Side-chain changes in a minibinder against a phage tail protein

The target was a phage tail protein, or possibly one domain of it. Its site combined strands, loops and a short stretch of helix.

Target sequence: MTGKIRTLGPGIFKITDAANGHDFSADLTKAQLNPSNSSDDPTKYLDGSEETNTSTTWTFEGTVGDDFSENGVSVWLFDHAGQTLAAEFVPNKDGKVKWTFNVTITPVAVGGDVKSKNTNDLSLPATNVAHAAYTKV

Starting binder, 89 residues: SERERRGEELLENEIYLLRAFIEKVAERQSKNPVETVEAAAPHMFKLFEKKLRRIMGPGGEEFIRRRMRILREAYEEEMEELREELRNN

A model of the two together, with the target as the first chain:
């Protein structure tokens, strides 16, 4: 009987769009689906009551190892920049939960320090965040 | 200085990527092109600033602030062009 699963990985992050799919799982060293809550200043009413509006935005954040080849992650991101595509994130394959959402693809810088492994951070806006069952394959 | 040269190079590349991104959103005829760019651009700015701070290190705040302003101005210029194109269609 498995208990609580506290480790990230082995997992999955991939774009699941039928025409524009891409699996980032082997390129990511960090992967996180983050909520961010914001509140406006309170509205104050004559009866002394106060009301605060809040909203939640979601972001997929990660770090990719750069791949400068023609099939690399940097080329893929540039070629699909501006698209909003369906994605899935499985933090741990044994957890039997996947997260689904749409992300807007942005490009990353190409290049970096000579004679070093280079990385880029990703910060992609995410919408329609939900979870579902994941069956390990 | 070498740090400043690298920072300028990073800025030029970032402006190129920003322009390319906005152009691609417009070409793809996204349902809401302005909204799409406005949702993504703050993330691009955050990542750029982080990378620029790493290059400049402590004491580089004035350089960073000036470069962020330049990037913002390029963004606003590109967004005005996008809005104008949408009005003419």

The binder faced this site with two helices. Helix 1 lay mainly against target residues F78 to Q83 and T104 to A109, while helix 2 followed the target strand from N120 to P125 and also reached T59, E61, T106 and P107.

All structures and binding outcomes here were predicted by computation, and none was measured. Each trial was made on the parent, meaning the best design so far, and compared with it.

1. A40L enlarged a helix 2 alanine that rested against target P125. The change was predicted to destabilize the complex greatly, and the starting design remained the parent. No reliable bound arrangement emerged, so the leucine's contacts could not be read. The helix probably passed too close to the target here to admit a leucine.

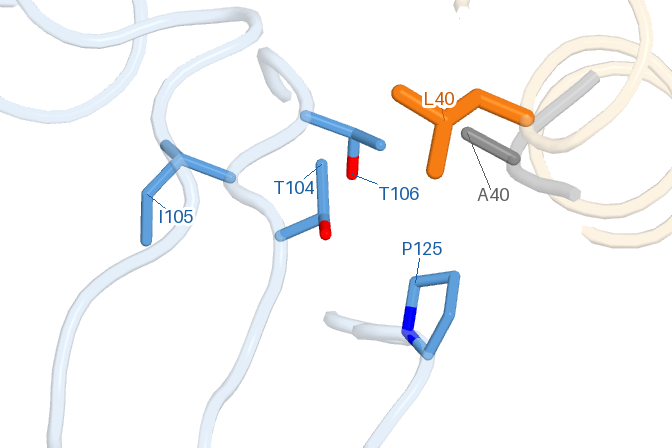
A40L near target T104, T106 and P125, with the old side chain in gray, the new one in orange and target residues in blue. Dashes in these pictures mark polar contacts in a single prediction; the text goes by what most predictions agree on, which may be fewer bonds.

2. A39M lengthened the neighboring helix 2 alanine, which only grazed target P125. Relative to the parent, it strengthened the modeled association and was carried forward. The methionine settled against P125, and binder Q29 gained a hydrogen bond to the backbone of target G82. A flexible, nonpolar side chain plausibly bridged a gap to the proline ring that alanine had left open.

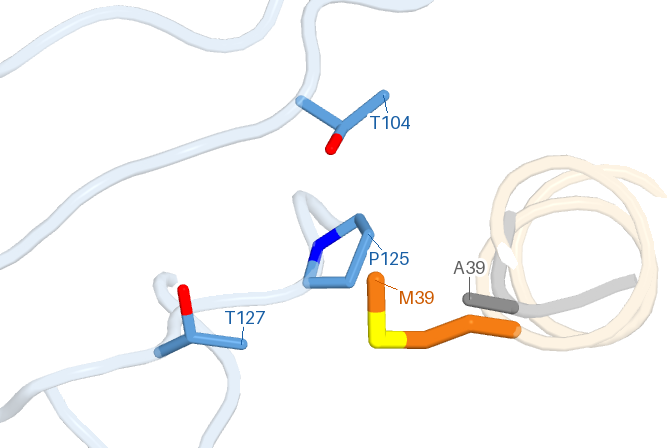
A39M beside target T104, P125 and T127.

3. L17F put an aromatic ring in place of a helix 1 leucine that touched target F78 and P107. It was likely a setback and was dropped. The binder could no longer be placed with confidence, perhaps because the larger, stiffer ring did not fit the space that suited leucine, although both are hydrophobic.

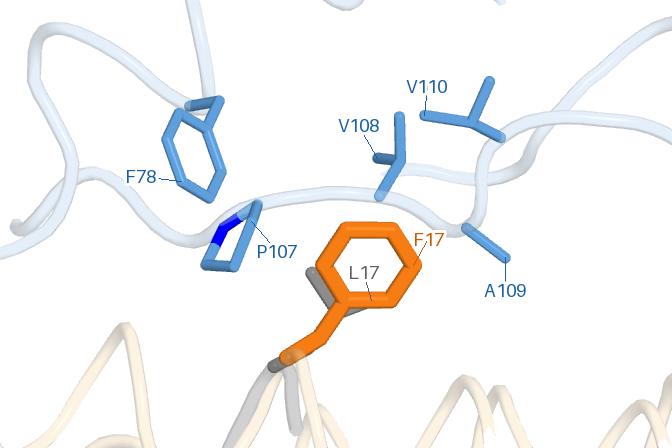
L17F with target F78, P107, V108 and A109.

4. H43F replaced a helix 2 histidine that lay against target T59, S123 and P125 and hydrogen-bonded to S123. Versus the parent, it was predicted to bind worse. The phenylalanine touched target T57 and T59 instead, and binder M44 lost contact with target P107. Lacking ring nitrogens, phenylalanine could not make the hydrogen bond that had probably held histidine over the strand.

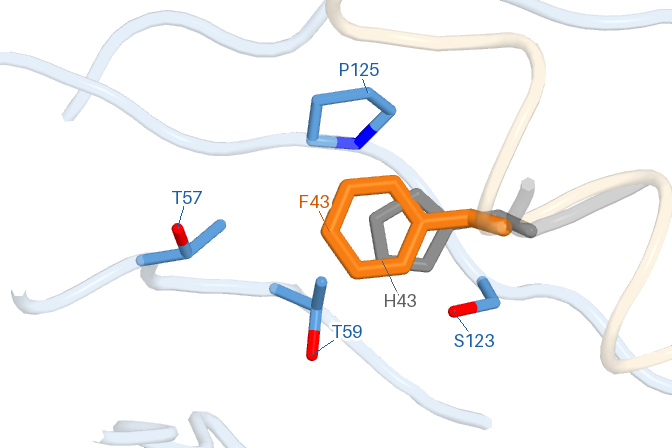
H43F with target T57, T59, S123 and P125.

5. A40I placed a beta-branched residue where the binder's alanine met target P125. Its computed outcome was a less stable complex. Isoleucine reached target T104 and T106 as well as P125, and new contacts appeared elsewhere, but binder F21 lost its hold on target G82, T104 and T106. The isoleucine seemed to compete with F21 for the same surface, a reminder that one residue's gain can be another's loss.

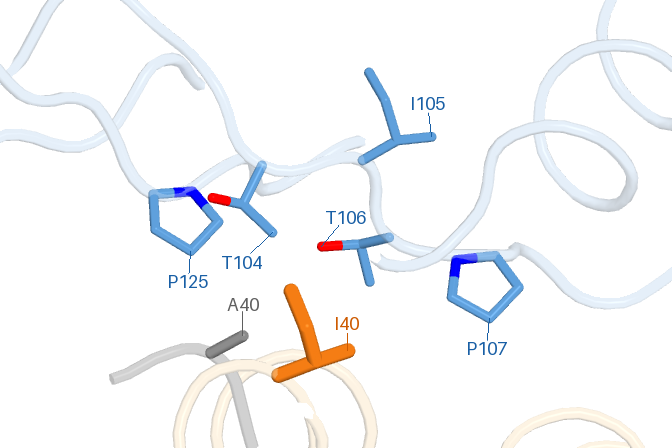
A40I near target T104, T106, P107 and P125.

6. V25D+M44I altered a helix 1 valine that covered target G82 and a helix 2 methionine that lay on target T106 and P107. Relative to the parent, the pair greatly weakened the predicted association. No trustworthy complex was obtained. Burying a charge against glycine could have been costly, as could losing methionine's reach, but the effects were not separated.

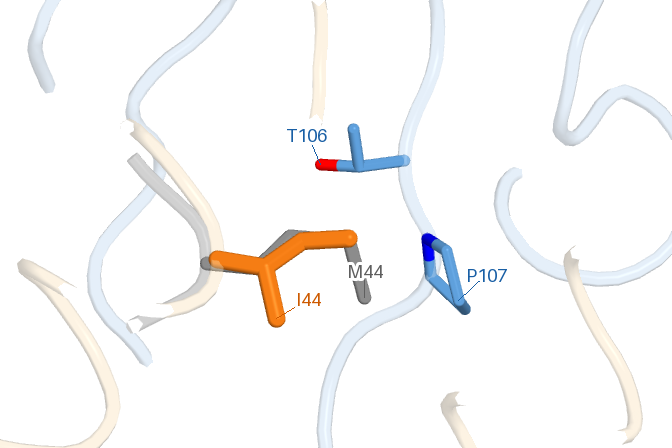
M44I beside target T106 and P107.

7. F21N exchanged a helix 1 ring spanning target G82, T104, T106 and P107 for a small amide. It was likely a major setback. The prediction offered no dependable placement of the binder. Asparagine was presumably too small and polar to cover a patch formed by glycine, threonines and a proline ring.

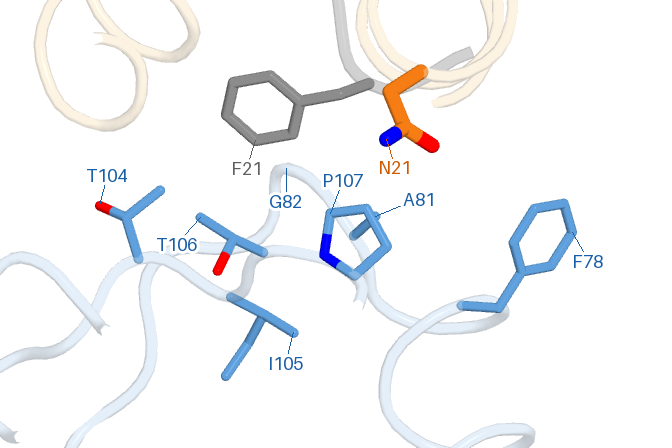
F21N with target G82, T104, T106 and P107.

8. K24L+K50L removed two binder lysines: K24 leaned on target F78 and A81, and K50 formed a salt bridge with target D121. Versus the parent, the variant was expected to bind worse. L24 kept only F78, and L50 made no lasting contact. Binder R28 gained a hydrogen bond to the F78 backbone, but the salt bridge from binder R6 to target D113 disappeared. Lost charge pairing was a plausible cause, though neither change was tested alone.

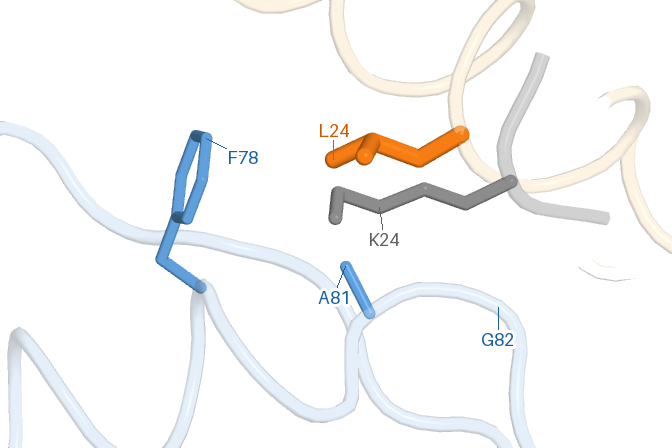
K24L near target F78, A81 and G82.

9. R28N shortened a helix 1 arginine that hydrogen-bonded to the backbone of target D79 and A81 and touched G82 and Q83. The change destabilized the modeled complex. Asparagine preserved those hydrogen bonds and the Q83 contact but left G82. Despite some gains elsewhere, binder R6, F21 and M44 lost target D113, T104 and P107, respectively. Making the same bonds with a shorter side chain may have pulled the binder out of position.

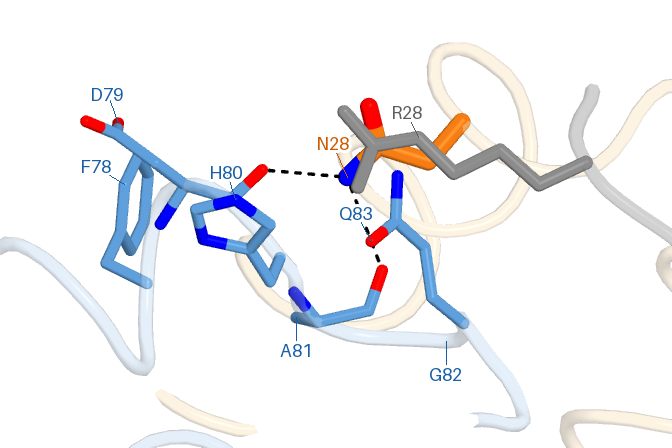
R28N with target D79, A81, G82 and Q83.

10. L47E introduced an acid at a helix 2 leucine that lay along target D121, L122 and S123. Relative to the parent, it sharply weakened the computed association. No convincing bound structure remained. Glutamate probably gave up nonpolar packing while bringing a negative charge close to that of D121.

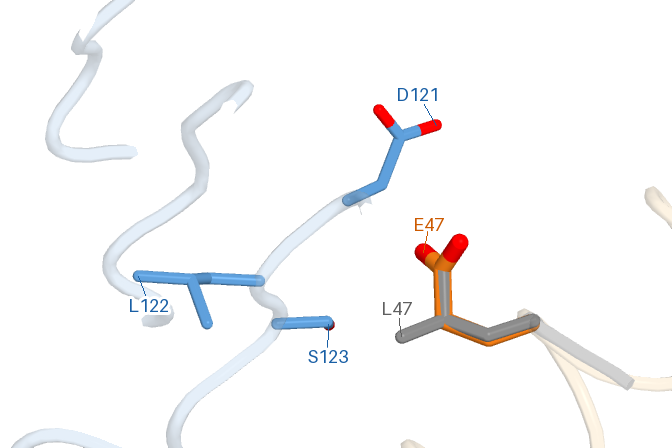
L47E beside target D121, L122 and S123.

11. A20Y put a large aromatic residue at a helix 1 alanine that just brushed target F78. It was likely a large improvement, and the variant became the parent. Tyrosine nestled against target F78 and A81 and hydrogen-bonded to the F78 backbone. Binder K24 gave up those same residues, and the binder's R6 salt bridge was lost. A ring that could both cover nonpolar surface and offer a hydroxyl apparently outweighed these losses.

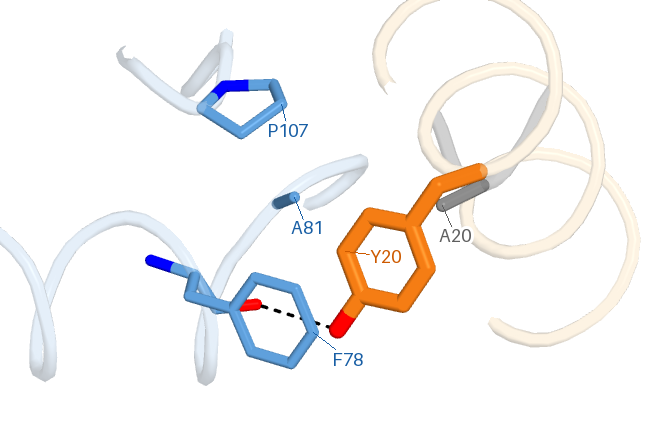
A20Y with target F78, A81 and P107.

12. A26K+K51R changed a helix 1 alanine with no stable target contact and a helix 2 lysine that scarcely reached target A109 and N120. Versus the parent, the pair was predicted to bind better, and both changes were kept. R51 lay against A109 and hydrogen-bonded to N120, while K26 stayed unengaged. Binder L17, R28 and M44 gained contacts with target V108, G82 and P107, respectively. Arginine's longer reach offered one explanation, but an indirect contribution from K26 could not be excluded.

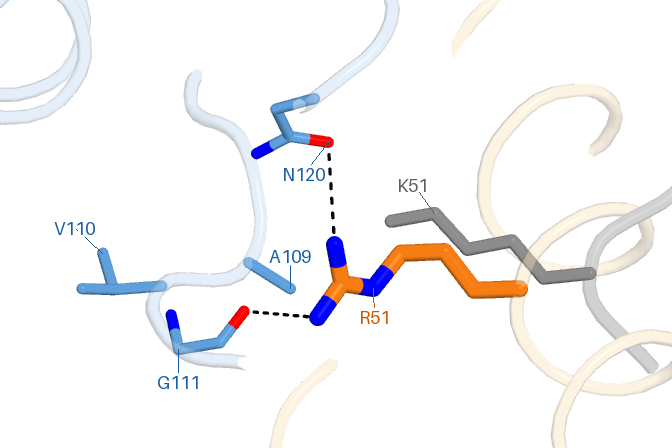
K51R near target A109, V110, G111 and N120.

13. R51P substituted proline for the binder arginine that now engaged target A109 and N120. Its predicted outcome was a far less stable complex. Proline made no persistent contact, binder K50 stopped packing against target D121, and binder L17 shifted from target V108 to A109. Beyond removing arginine's interactions, proline may have distorted helix 2, since it lacks the backbone amide hydrogen on which a helix depends.

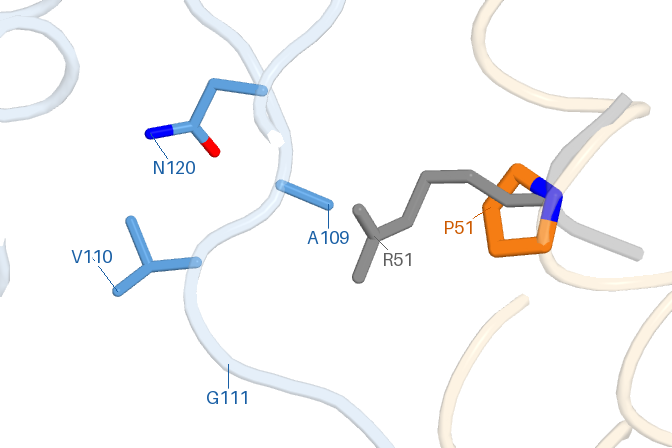
R51P near target A109, V110, G111 and N120.

14. M44L swapped the helix 2 methionine lying across target T106 and P107 for a branched residue of similar volume. Relative to the parent, it weakened the modeled association. Leucine held T106 but missed P107, and binder L17 lost target V108. Methionine's longer, unbranched chain seemed better able to reach the proline.

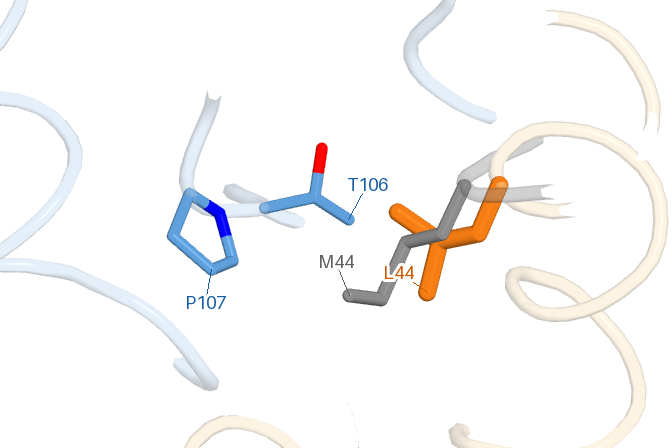
M44L beside target T106 and P107.

15. R28Q replaced the binder arginine that touched target G82 and hydrogen-bonded to the backbone of D79 and A81. It was likely a setback. Glutamine merely rested on target Q83, and binder Q29 lost its hydrogen bonds to target G82 and T84. Together with R28N, this suggested that arginine's length or charge mattered near the exposed carbonyls at the end of the target helix.

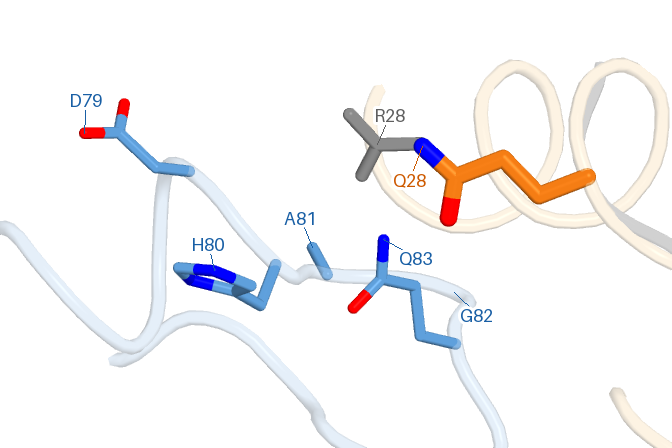
R28Q with target D79, A81, G82 and Q83.

16. F21L put a smaller hydrophobic residue in place of the binder ring covering target G82, T104, T106 and P107. Versus the parent, it was computed to bind worse. Leucine reached only target A81 and P107, and binder A40 parted from target P125. The penalty was milder than that of F21N on an earlier parent, suggesting that both nonpolar character and the ring's breadth counted.

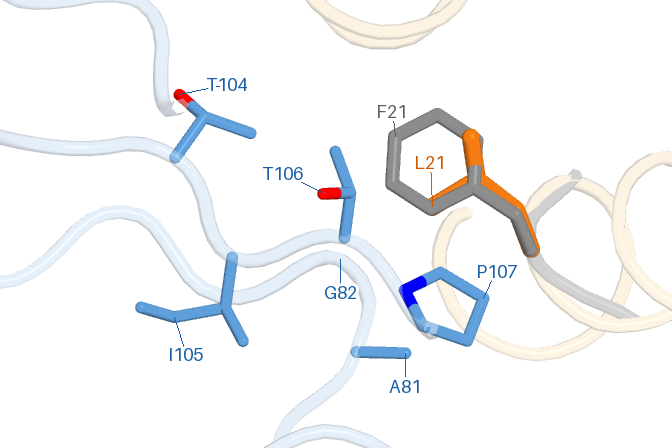
F21L with target A81, G82, T104, T106 and P107.

17. Y20S+K46A trimmed the binder tyrosine on target F78 and A81, along with a helix 2 lysine that formed a salt bridge with target E61 and a hydrogen bond with S123. The pair was predicted to destabilize the complex severely. S20 hardly met F78, and A46 had no steady partner. Binder K24 returned to F78 and A81, while binder L17 and F21 lost some packing. The result fit the earlier gain from tyrosine, but the missing salt bridge may have shared the blame.

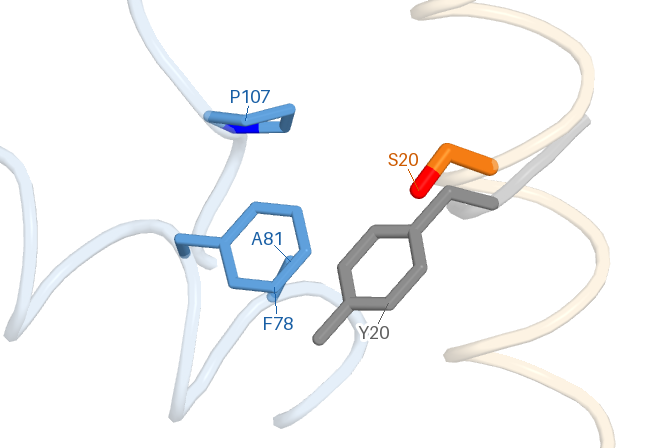
Y20S with target F78, A81 and P107.

18. L47I+R51K made conservative changes in helix 2, where leucine lay along target D121, L122 and S123 and arginine engaged target A109 and N120. Relative to the parent, the pair weakened the predicted association. Isoleucine lost L122, while lysine kept the hydrogen bond to N120 but lost A109. Either loss of packing, or both, might have been responsible.

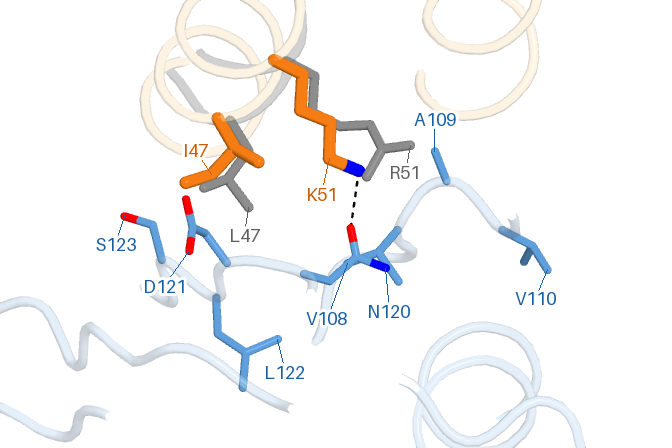
L47I+R51K with target A109, N120, D121, L122 and S123.

The best design overall came from trial 12 and carried A20Y+A26K+A39M+K51R. It was predicted to bind far better than the starting design, with a confidently modeled interface.

Final sequence: SERERRGEELLENEIYLLRYFIEKVKERQSKNPVETVEMAAPHMFKLFEKRLRRIMGPGGEEFIRRRMRILREAYEEEMEELREELRNN

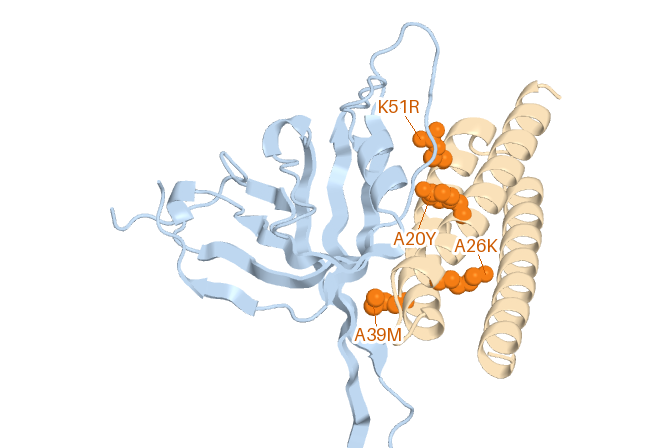
The whole final complex, with the target in pale blue, the binder in pale orange and side chains that differ from the start as orange spheres.

The predictions favored a closely fitted hydrophobic center around target T106 and P107, with phenylalanine at binder position 21, leucine at 17 and methionine at 44. Beside it, they favored tyrosine at binder position 20 to cover target F78 and A81, and arginine at 28 to reach the backbone at the end of the target helix.

Along the target strands, they favored methionine at binder position 39 and a small alanine at 40 against target P125, a hydrogen-bonding histidine at 43, and leucine at 47. Binder K46 and K50 paired with target E61 and D121, binder R51 reached target A109 and N120, and binder V25 covered target G82, though support for these came mostly from paired changes.

The predictions disfavored added bulk at binder positions 17 and 40, a polar residue at 21, an acid at 47, shorter side chains at 28 and 44, and proline at 51. Enlarging a side chain tended to help where the old one only just reached the target, and to hurt where it was already packed against it.